# Tuning a minibinder against an Lrp/AsnC family regulator

The target is a transcriptional regulator of the Lrp/AsnC family.

Target sequence: MLSSESIGNHHQQLNTVRLDDADLIILRELSKDARTPNNLLASRAGIAPSTCLGRVRALQDAGVIRGFHADIDPQLLGLHVSAMISVMVRPDFRHEMLNSARMLQSLPEVQDVFVLGGTPDILIHVICTSVEALRDFVARNLGAKTTFSATQTNLVFEHLSPTA

Starting minibinder, 77 residues: SIPSLSKVKNMEQVKYYLRKAVEKGGKLPLIFEKVTREEIEKILNDKEIKDITEENKISLEVFNMGDKTLFLFRKIR

In silico complex, binder last:
């Protein structure tokens, strides 16, 4: 009989990427500030700057770092109306909930999608140019779909985050 | 299991649900009805909430919708 330790007797990698302490420091610093200068990043990780550049590239190539992006103010792009939309999926279509969520996620107005286990089934955050655009979005993408039984739209008057 | 949208009435309930979500993992949308702007700012700047979210790589976003406010905690990764 295998020992009690042998429940985990197989040594296996849960992914193909091995990260050392320097890699973990790099990931932590970049998640706080993706624009951290490389010399400072290397100093904090305890490695040479050229090594740090190579590590960041390797992390990107391995898919550990999936990308960098700007946090852009939508109002400066003319996107003045924000809403949170609660969506109920018809019981007959619950087996397709993830497909529905992925379809919603693909829509240009949709900023985020949450699949929930109850009321609502799906919660989406959308940003549009106007209230009229929001109404059109709801009609086209939610009201016209047989998979959704109900929606409730709440305008967002403020979107706040903690200061860094 | 799949998280549900929970209603909260004060910061202590926000902290309660946040601690439960960290233990279980996942996303946490909370609805806080009739919350004041002062209360929102207190929650955004609360040291315990900041410590928990930073330690666990959880983002917090607040969507004020008038008589309802959504506090959204989500694992960054």
């Amino acid at each position: 009989m295998l020992s009690s330790e042998s429940i985990g007797n197989h040594h296996q990698q849960l992914n193909t990427v091995r990260l050392d302490d320097a890699d973990l420091i790099i990931l932590r610093e970049l998640s706080k500030d993706a624009r951290t200068p490389n010399n400072l990043l290397a100093s904090r990780a305890g490695i040479a700057p050229s090594t740090c550049l190579g590590r960041v590239r390797a992390l990107q190539d391995a898919g550990v770092i999936r990308g960098f992006h700007a946090d852009i103010d939508p109002q400066l792009l003319g996107l003045h109306v924000s809403a949170m939309i609660s969506v109920m999926v018809r019981p007959d279509f619950r087996h397709e909930m993830l497909n529905s969520a992925r379809m919603l996620q693909s829509l240009p107005e949709v900023q985020d999608v949450f699949v929930l286990g109850g009321t609502p089934d799906i919660l989406i955050h959308v940003i549009c140019t106007s209230v009229e655009a929001l109404r059109d979005f709801v009609a086209r993408n939610l009201g016209a779909k047989t998979t959704f039984s109900a929606t409730q739209t709440n305008l967002v008057f403020e979107h706040l985050s903690p200061t860094a | 299991s799949i998280p549900s949208l929970s209603k909260v009435k004060n910061m202590e309930q926000v902290k309660y649900y946040l601690r439960k979500a960290v233990e279980k993992g996942g996303k946490l949308p909370l609805i806080f009805e009739k919350v004041t702007r002062e209360e929102i700012e207190k929650i955004l700047n609360d040291k315990e909430i900041k410590d928990i979210t930073e330690e666990n790589k959880i983002s917090l976003e607040v969507f004020n919708m008038g008589d309802k406010t959504l506090f959204l905690f989500r694992k960054i990764r």

The site lies on the target's β-strands and adjoining loops, taking in M84, much of D112 to H125, and the stretch from Q152 to P162. The structures and binding effects described here, however believable, are computed and not measured.

Each round makes substitutions in the template, meaning the best design so far. Substituted residues always belong to the binder.

## Round 1: R37E and K68L

R37, in helix 2, forms a salt bridge with target E158, while K68, in strand 3, grazes target Q152 and N154. The pair is predicted to be severely damaging and is dropped. No reliable binding pose emerges. Placing glutamate beside E158 probably turns attraction into repulsion, but the two effects cannot be separated.

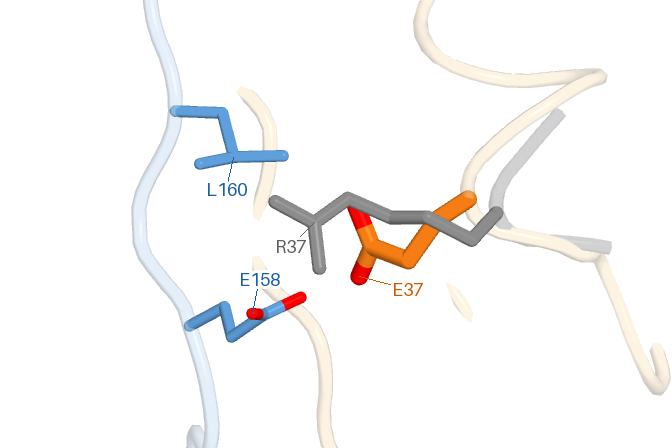
R37E overlaid on the template's pose near target E158 and L160, with the old side chain gray, the new one orange and target residues blue. Each close-up shows one of several predicted models, with close polar atoms joined by dashes; the discussion ignores those that don't recur across predictions.

## Round 2: E54Q

E54, in helix 3, has no lasting contact with the target. Replacing its acid with an amide is predicted to be neutral, and the template stays. Q54 finds no steady partner either, which probably explains the indifference.

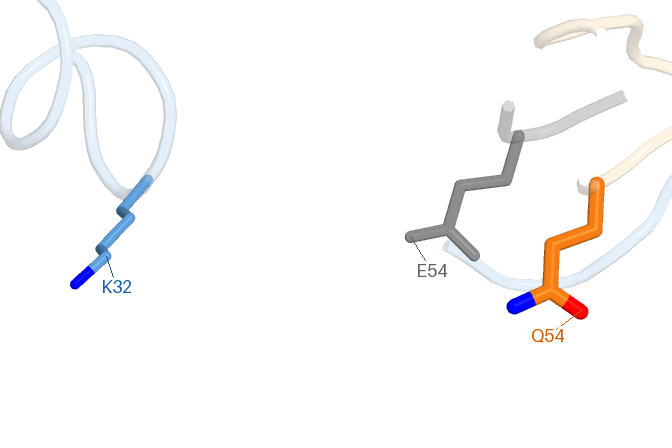
E54Q, shown with target K32.

## Round 3: M65S

M65, in strand 2, nestles against target M84, N154, L155 and V156. Serine is predicted to be strongly deleterious, so methionine remains. The variant cannot be placed with confidence, plausibly because a short polar side chain leaves this largely hydrophobic patch uncovered.

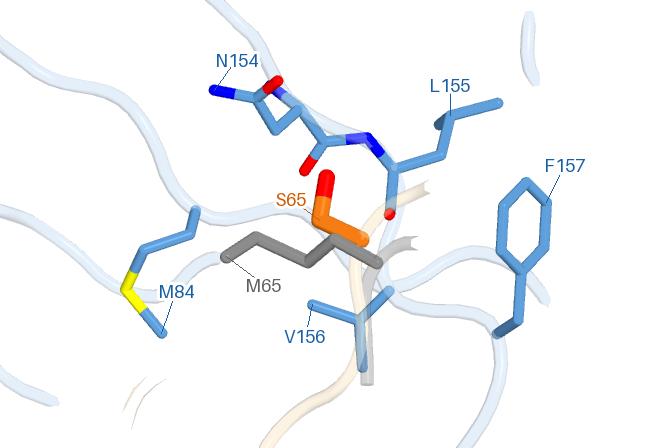
M65S overlaid near target M84 and N154 to F157.

## Round 4: K68M

K68 lies at the edge of the interface, just reaching target Q152 and N154. Methionine here is predicted to be damaging and is not kept. The pose becomes uncertain, which lysine's faint contacts do not explain.

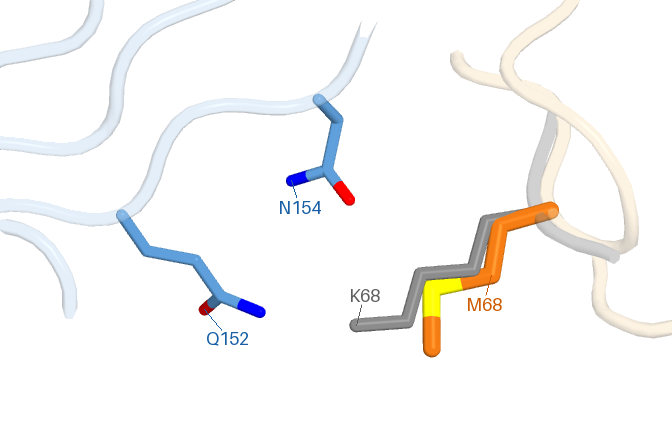
K68M overlaid near target Q152 and N154.

## Round 5: F63L and L72V

F63, in strand 2, sits among target M84, H125, V156 and H159, and L72, in strand 3, rests on target F114. Together the substitutions are predicted to be highly deleterious, leaving the template unchanged. No convincing complex forms in the model. Both replacements are hydrophobic but smaller, suggesting that volume matters at one or both positions.

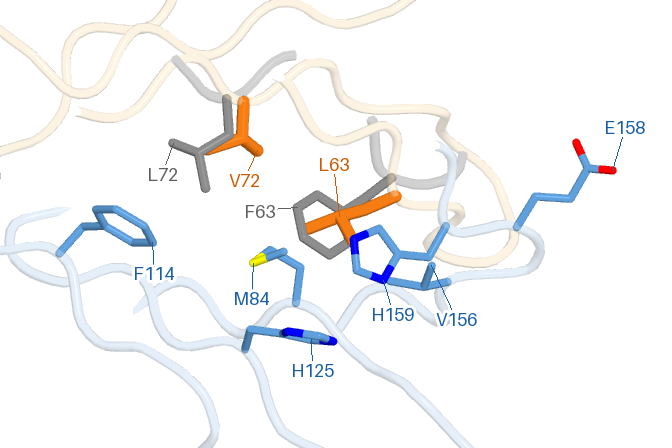
F63L and L72V overlaid near target M84, F114, H125, V156 and H159.

## Round 6: N64F

N64, in strand 2, makes backbone hydrogen bonds with target F157 and E158 and also leans on E158. Phenylalanine is predicted to be strongly beneficial and enters the template. F64 keeps those contacts and adds packing against target L160, which binder L44 no longer touches, while binder E61 gains contact with target S161. The ring probably helps by burying hydrophobic surface beside the paired strands.

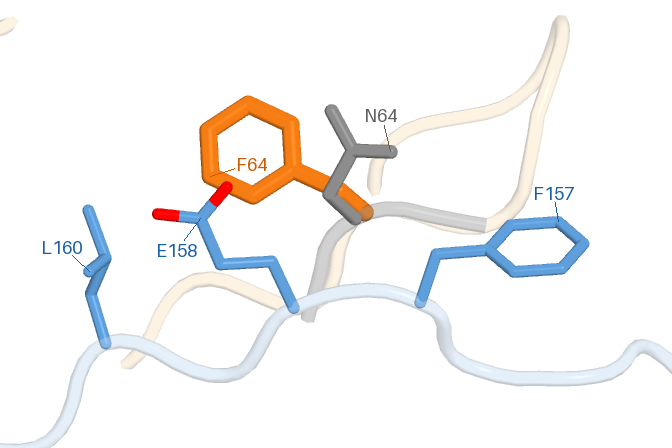
N64F with target F157, E158 and L160.

## Round 7: V62L

V62, in strand 2, meets target L160 through both packing and a backbone hydrogen bond. Leucine adds just one carbon, yet it is predicted to be severely damaging, and valine stays. L62 retains both contacts, but binder I2 loses target V115 and L116, and binder P3 loses its backbone bond to target G117. The longer side chain may shift how the binder sits, and β-branched valine generally suits strands better.

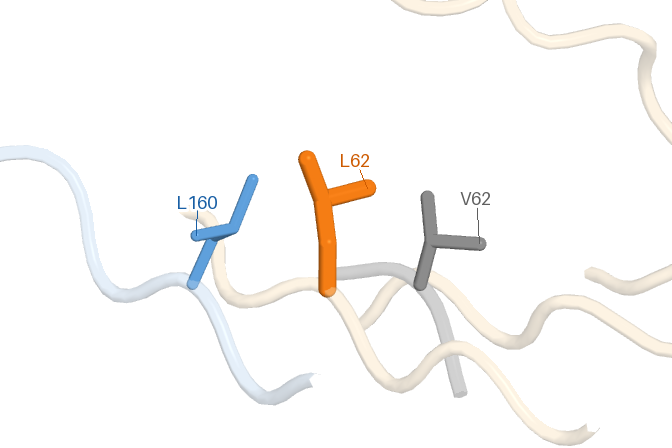
V62L beside target L160.

## Round 8: S4N

S4, in the binder's N-terminal loop, brushes target G117. The change to asparagine is predicted to be advantageous and is carried forward. N4 hydrogen-bonds to the backbone of target G118, perhaps anchoring the loop, although binder L5 and E61 lose their packing against target P120 and S161, respectively.

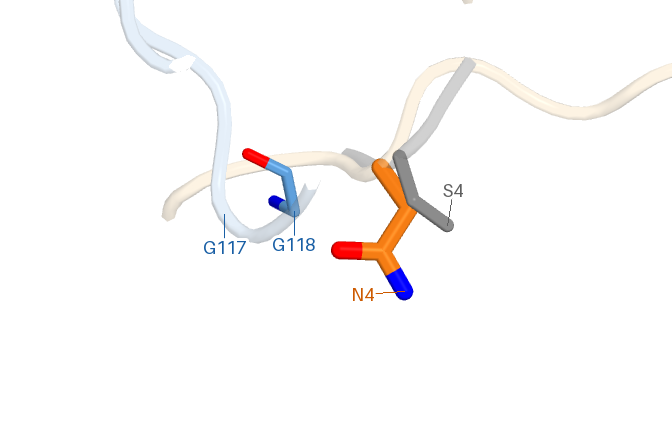
S4N with target G117 and G118.

## Round 9: L60Y and R77F

L60, in strand 2, lightly touches target L160, S161 and P162, whereas the terminal R77 has no steady target partner. The combination is predicted to be tolerated, with no clear gain, and is not adopted. Y60 and binder S59 form hydrogen bonds with target T163, and F77 lies against target L27 and R28, while S59 leaves target P162. Extra contacts need not improve a design.

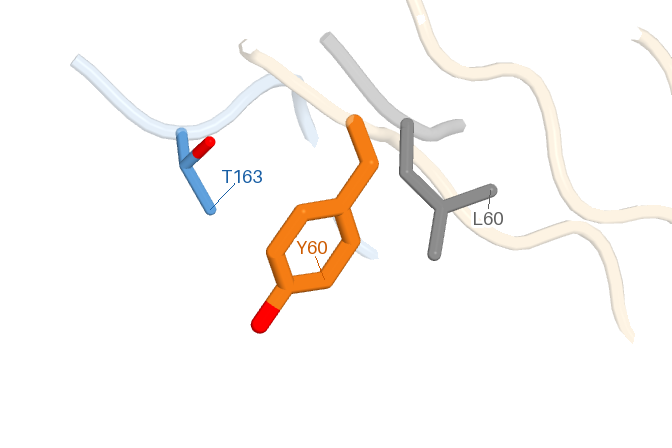
L60Y beside target T163.

## Round 10: K24E and P29A

K24, in helix 1, makes no persistent target contact, and P29, in strand 1, skims target L116. This pair is predicted to be beneficial, so both join the template. E24 remains off the interface, while A29 packs against target F114. Binder L5, L70 and R74 gain packing with target P120, L123 and F114, respectively, though N4 loses its bond to target G118. Removing proline may let the strand settle, but neither substitution is tested alone.

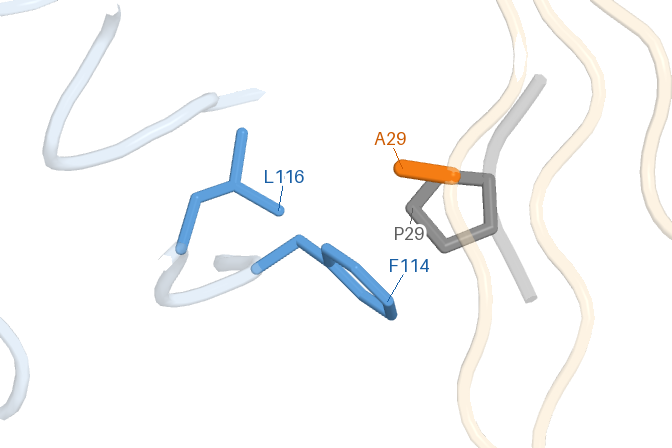
P29A with target F114 and L116.

## Round 11: F64Y and L70D

F64 pairs with the target strand and covers its E158 and L160, while L70, in strand 3, contacts target M84 and L123. The result is predicted to be strongly deleterious, and both substitutions are discarded. There is no trustworthy pose. Burying aspartate's charge against hydrophobic residues is the likelier cause, though tyrosine's hydroxyl may contribute.

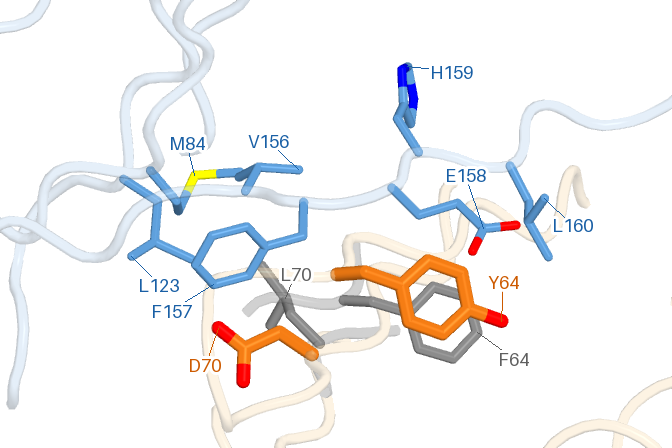
F64Y and L70D overlaid near target M84, L123 and V156 to L160.

## Round 12: L60G

L60 makes only glancing contact with target L160 to P162. Removing its side chain is predicted to be deleterious, so leucine is retained. G60 still grazes the target and binder K27 gains a hydrogen bond to the backbone of target V115, but binder V62 stops packing against target L160. Flexible glycine may loosen strand 2.

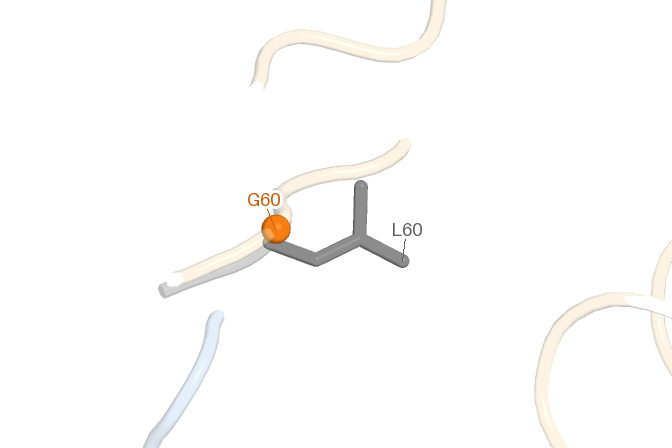
L60G, with no target residue near enough to draw.

## Round 13: K68N

K68 still only brushes target Q152 and N154. Asparagine is predicted to be damaging, and the template holds. N68 has no stable target contact. Since methionine also fares poorly, lysine's positive charge may matter in a way the direct contacts do not reveal.

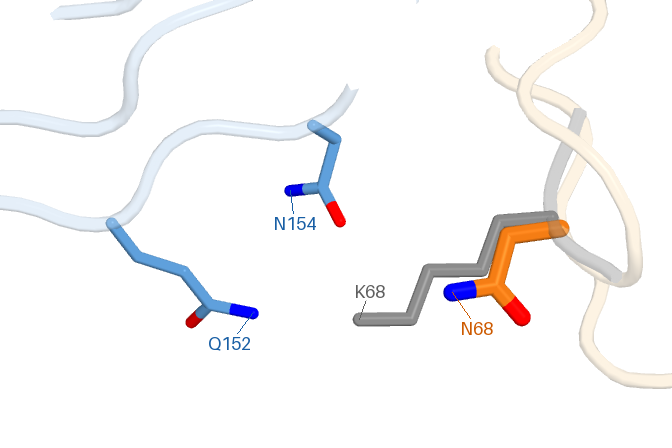
K68N with target Q152 and N154.

## Round 14: P3L

P3, in the N-terminal loop, rests on target F114 and bonds to the backbone of target G117. Leucine is predicted to be deleterious and is set aside. L3 keeps both contacts and adds a backbone bond to target V115, but binder I2 loses target G117, and binder L5 moves from target P120 to L116. Proline's rigidity may hold the loop in a more favorable shape.

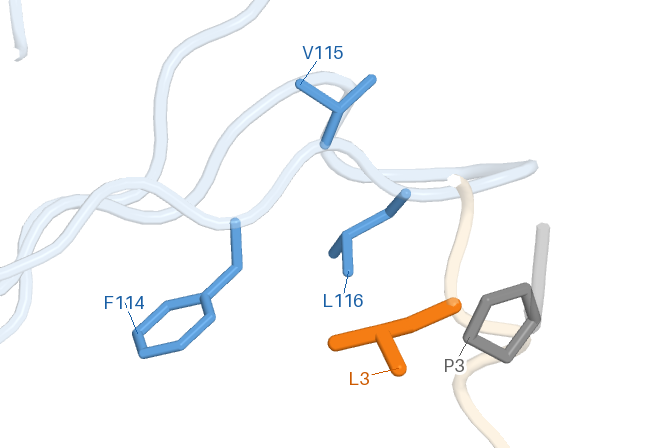
P3L with target F114, V115 and L116, the old binder overlaid on the new pose.

## Round 15: A29P and L72W

A29 and L72 both press against target F114. Changing them together is predicted to be highly damaging, and neither change survives. The model finds no dependable pose. Earlier templates dock with P29, so crowding by the bulky tryptophan is the stronger suspect, though its effect is not isolated.

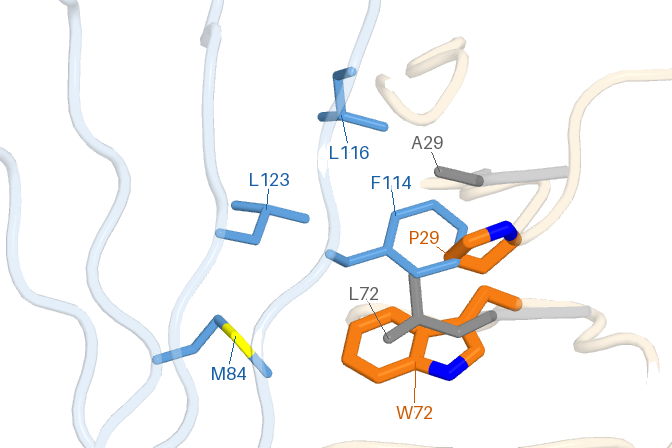
A29P and L72W overlaid near target M84, F114, L116 and L123.

## Round 16: M65G

M65 spans target M84 and N154 to V156. Glycine is predicted to be severely deleterious, and the template is unchanged. As with serine, the pose is unresolved. Lost packing is the probable reason, perhaps compounded by a more flexible strand.

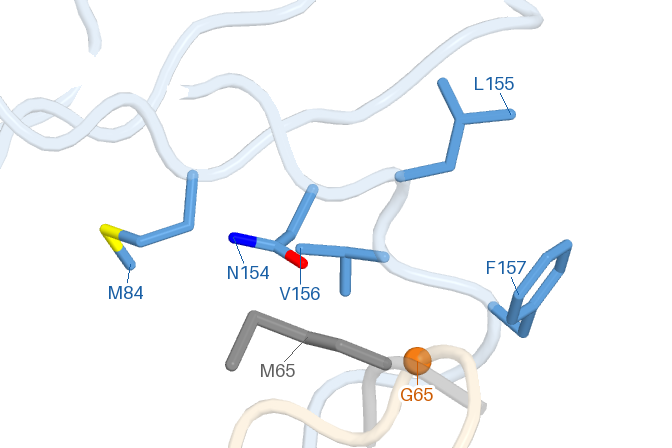
M65G overlaid near target M84 and N154 to F157.

## Round 17: S59W and E61N

In strand 2, S59 touches target P162. E61 hydrogen-bonds to target H159, packs against S161 and P162, and sits near the like-charged target D112. The double substitution is predicted to be damaging and is not kept. W59 still meets P162, while N61 keeps H159 and S161 but loses P162. Any relief from charge repulsion seems outweighed, though the contacts do not show which substitution is responsible.

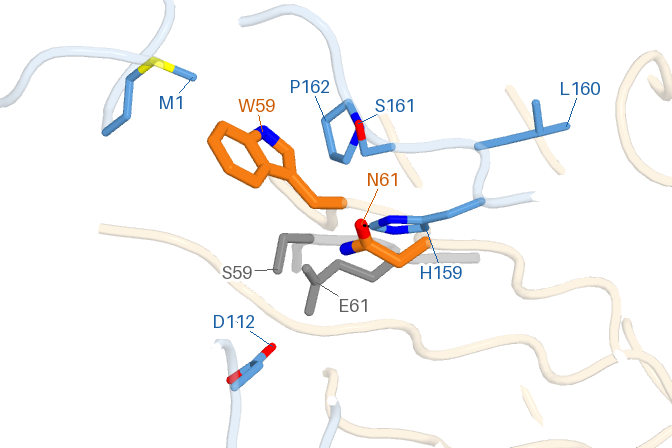
S59W and E61N with target D112 and H159 to P162.

## Round 18: M65Q

M65 covers the patch formed by target M84, N154, L155 and V156. Glutamine, similar in length, is predicted to be strongly damaging, so methionine stays. Again no reliable pose appears. Taken with serine and glycine, this suggests that the position needs hydrophobic character as well as reach.

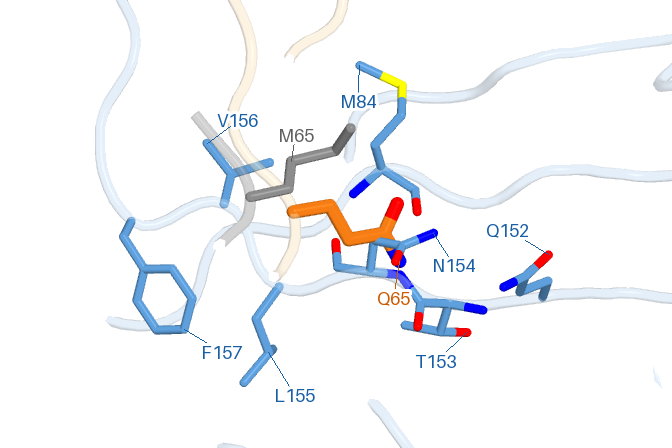
M65Q overlaid near target M84 and Q152 to F157.

## The best design and what the target wants

The best design is the template from round 10, carrying S4N, K24E, P29A and N64F. It is predicted to bind far better than the starting design, with a confidently modelled interface.

Final sequence: SIPNLSKVKNMEQVKYYLRKAVEEGGKLALIFEKVTREEIEKILNDKEIKDITEENKISLEVFFMGDKTLFLFRKIR

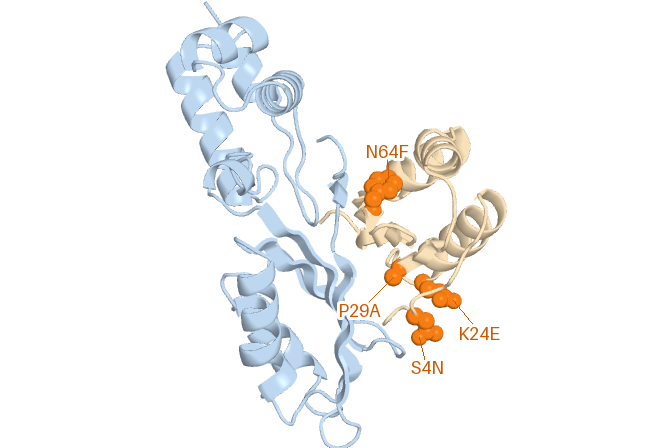
The final complex, with the target pale blue, the binder pale orange and the substituted side chains as orange spheres.

The predictions favor a binder strand whose backbone pairs with target F157, E158 and L160 and whose side chains are hydrophobic and closely fitted: compact valine at 62, phenylalanine at 64, methionine at 65 and probably an aromatic ring at 63. Alongside it, binder L70 and L72 cover target M84, L123 and F114, joined by a small alanine at 29, although these three positions, like 63, are tested only in double substitutions.

Around that core, the predictions favor proline at 3 and asparagine at 4 in the binder's loop, and lysine at 68. The best design also retains salt bridges from binder R37 and R74 to target E158 and D112. The models argue against glycine in the pairing strand, a polar residue at 65 and leucine at 62, and more tentatively against an acid at 37 or 70 or a change of size at 72.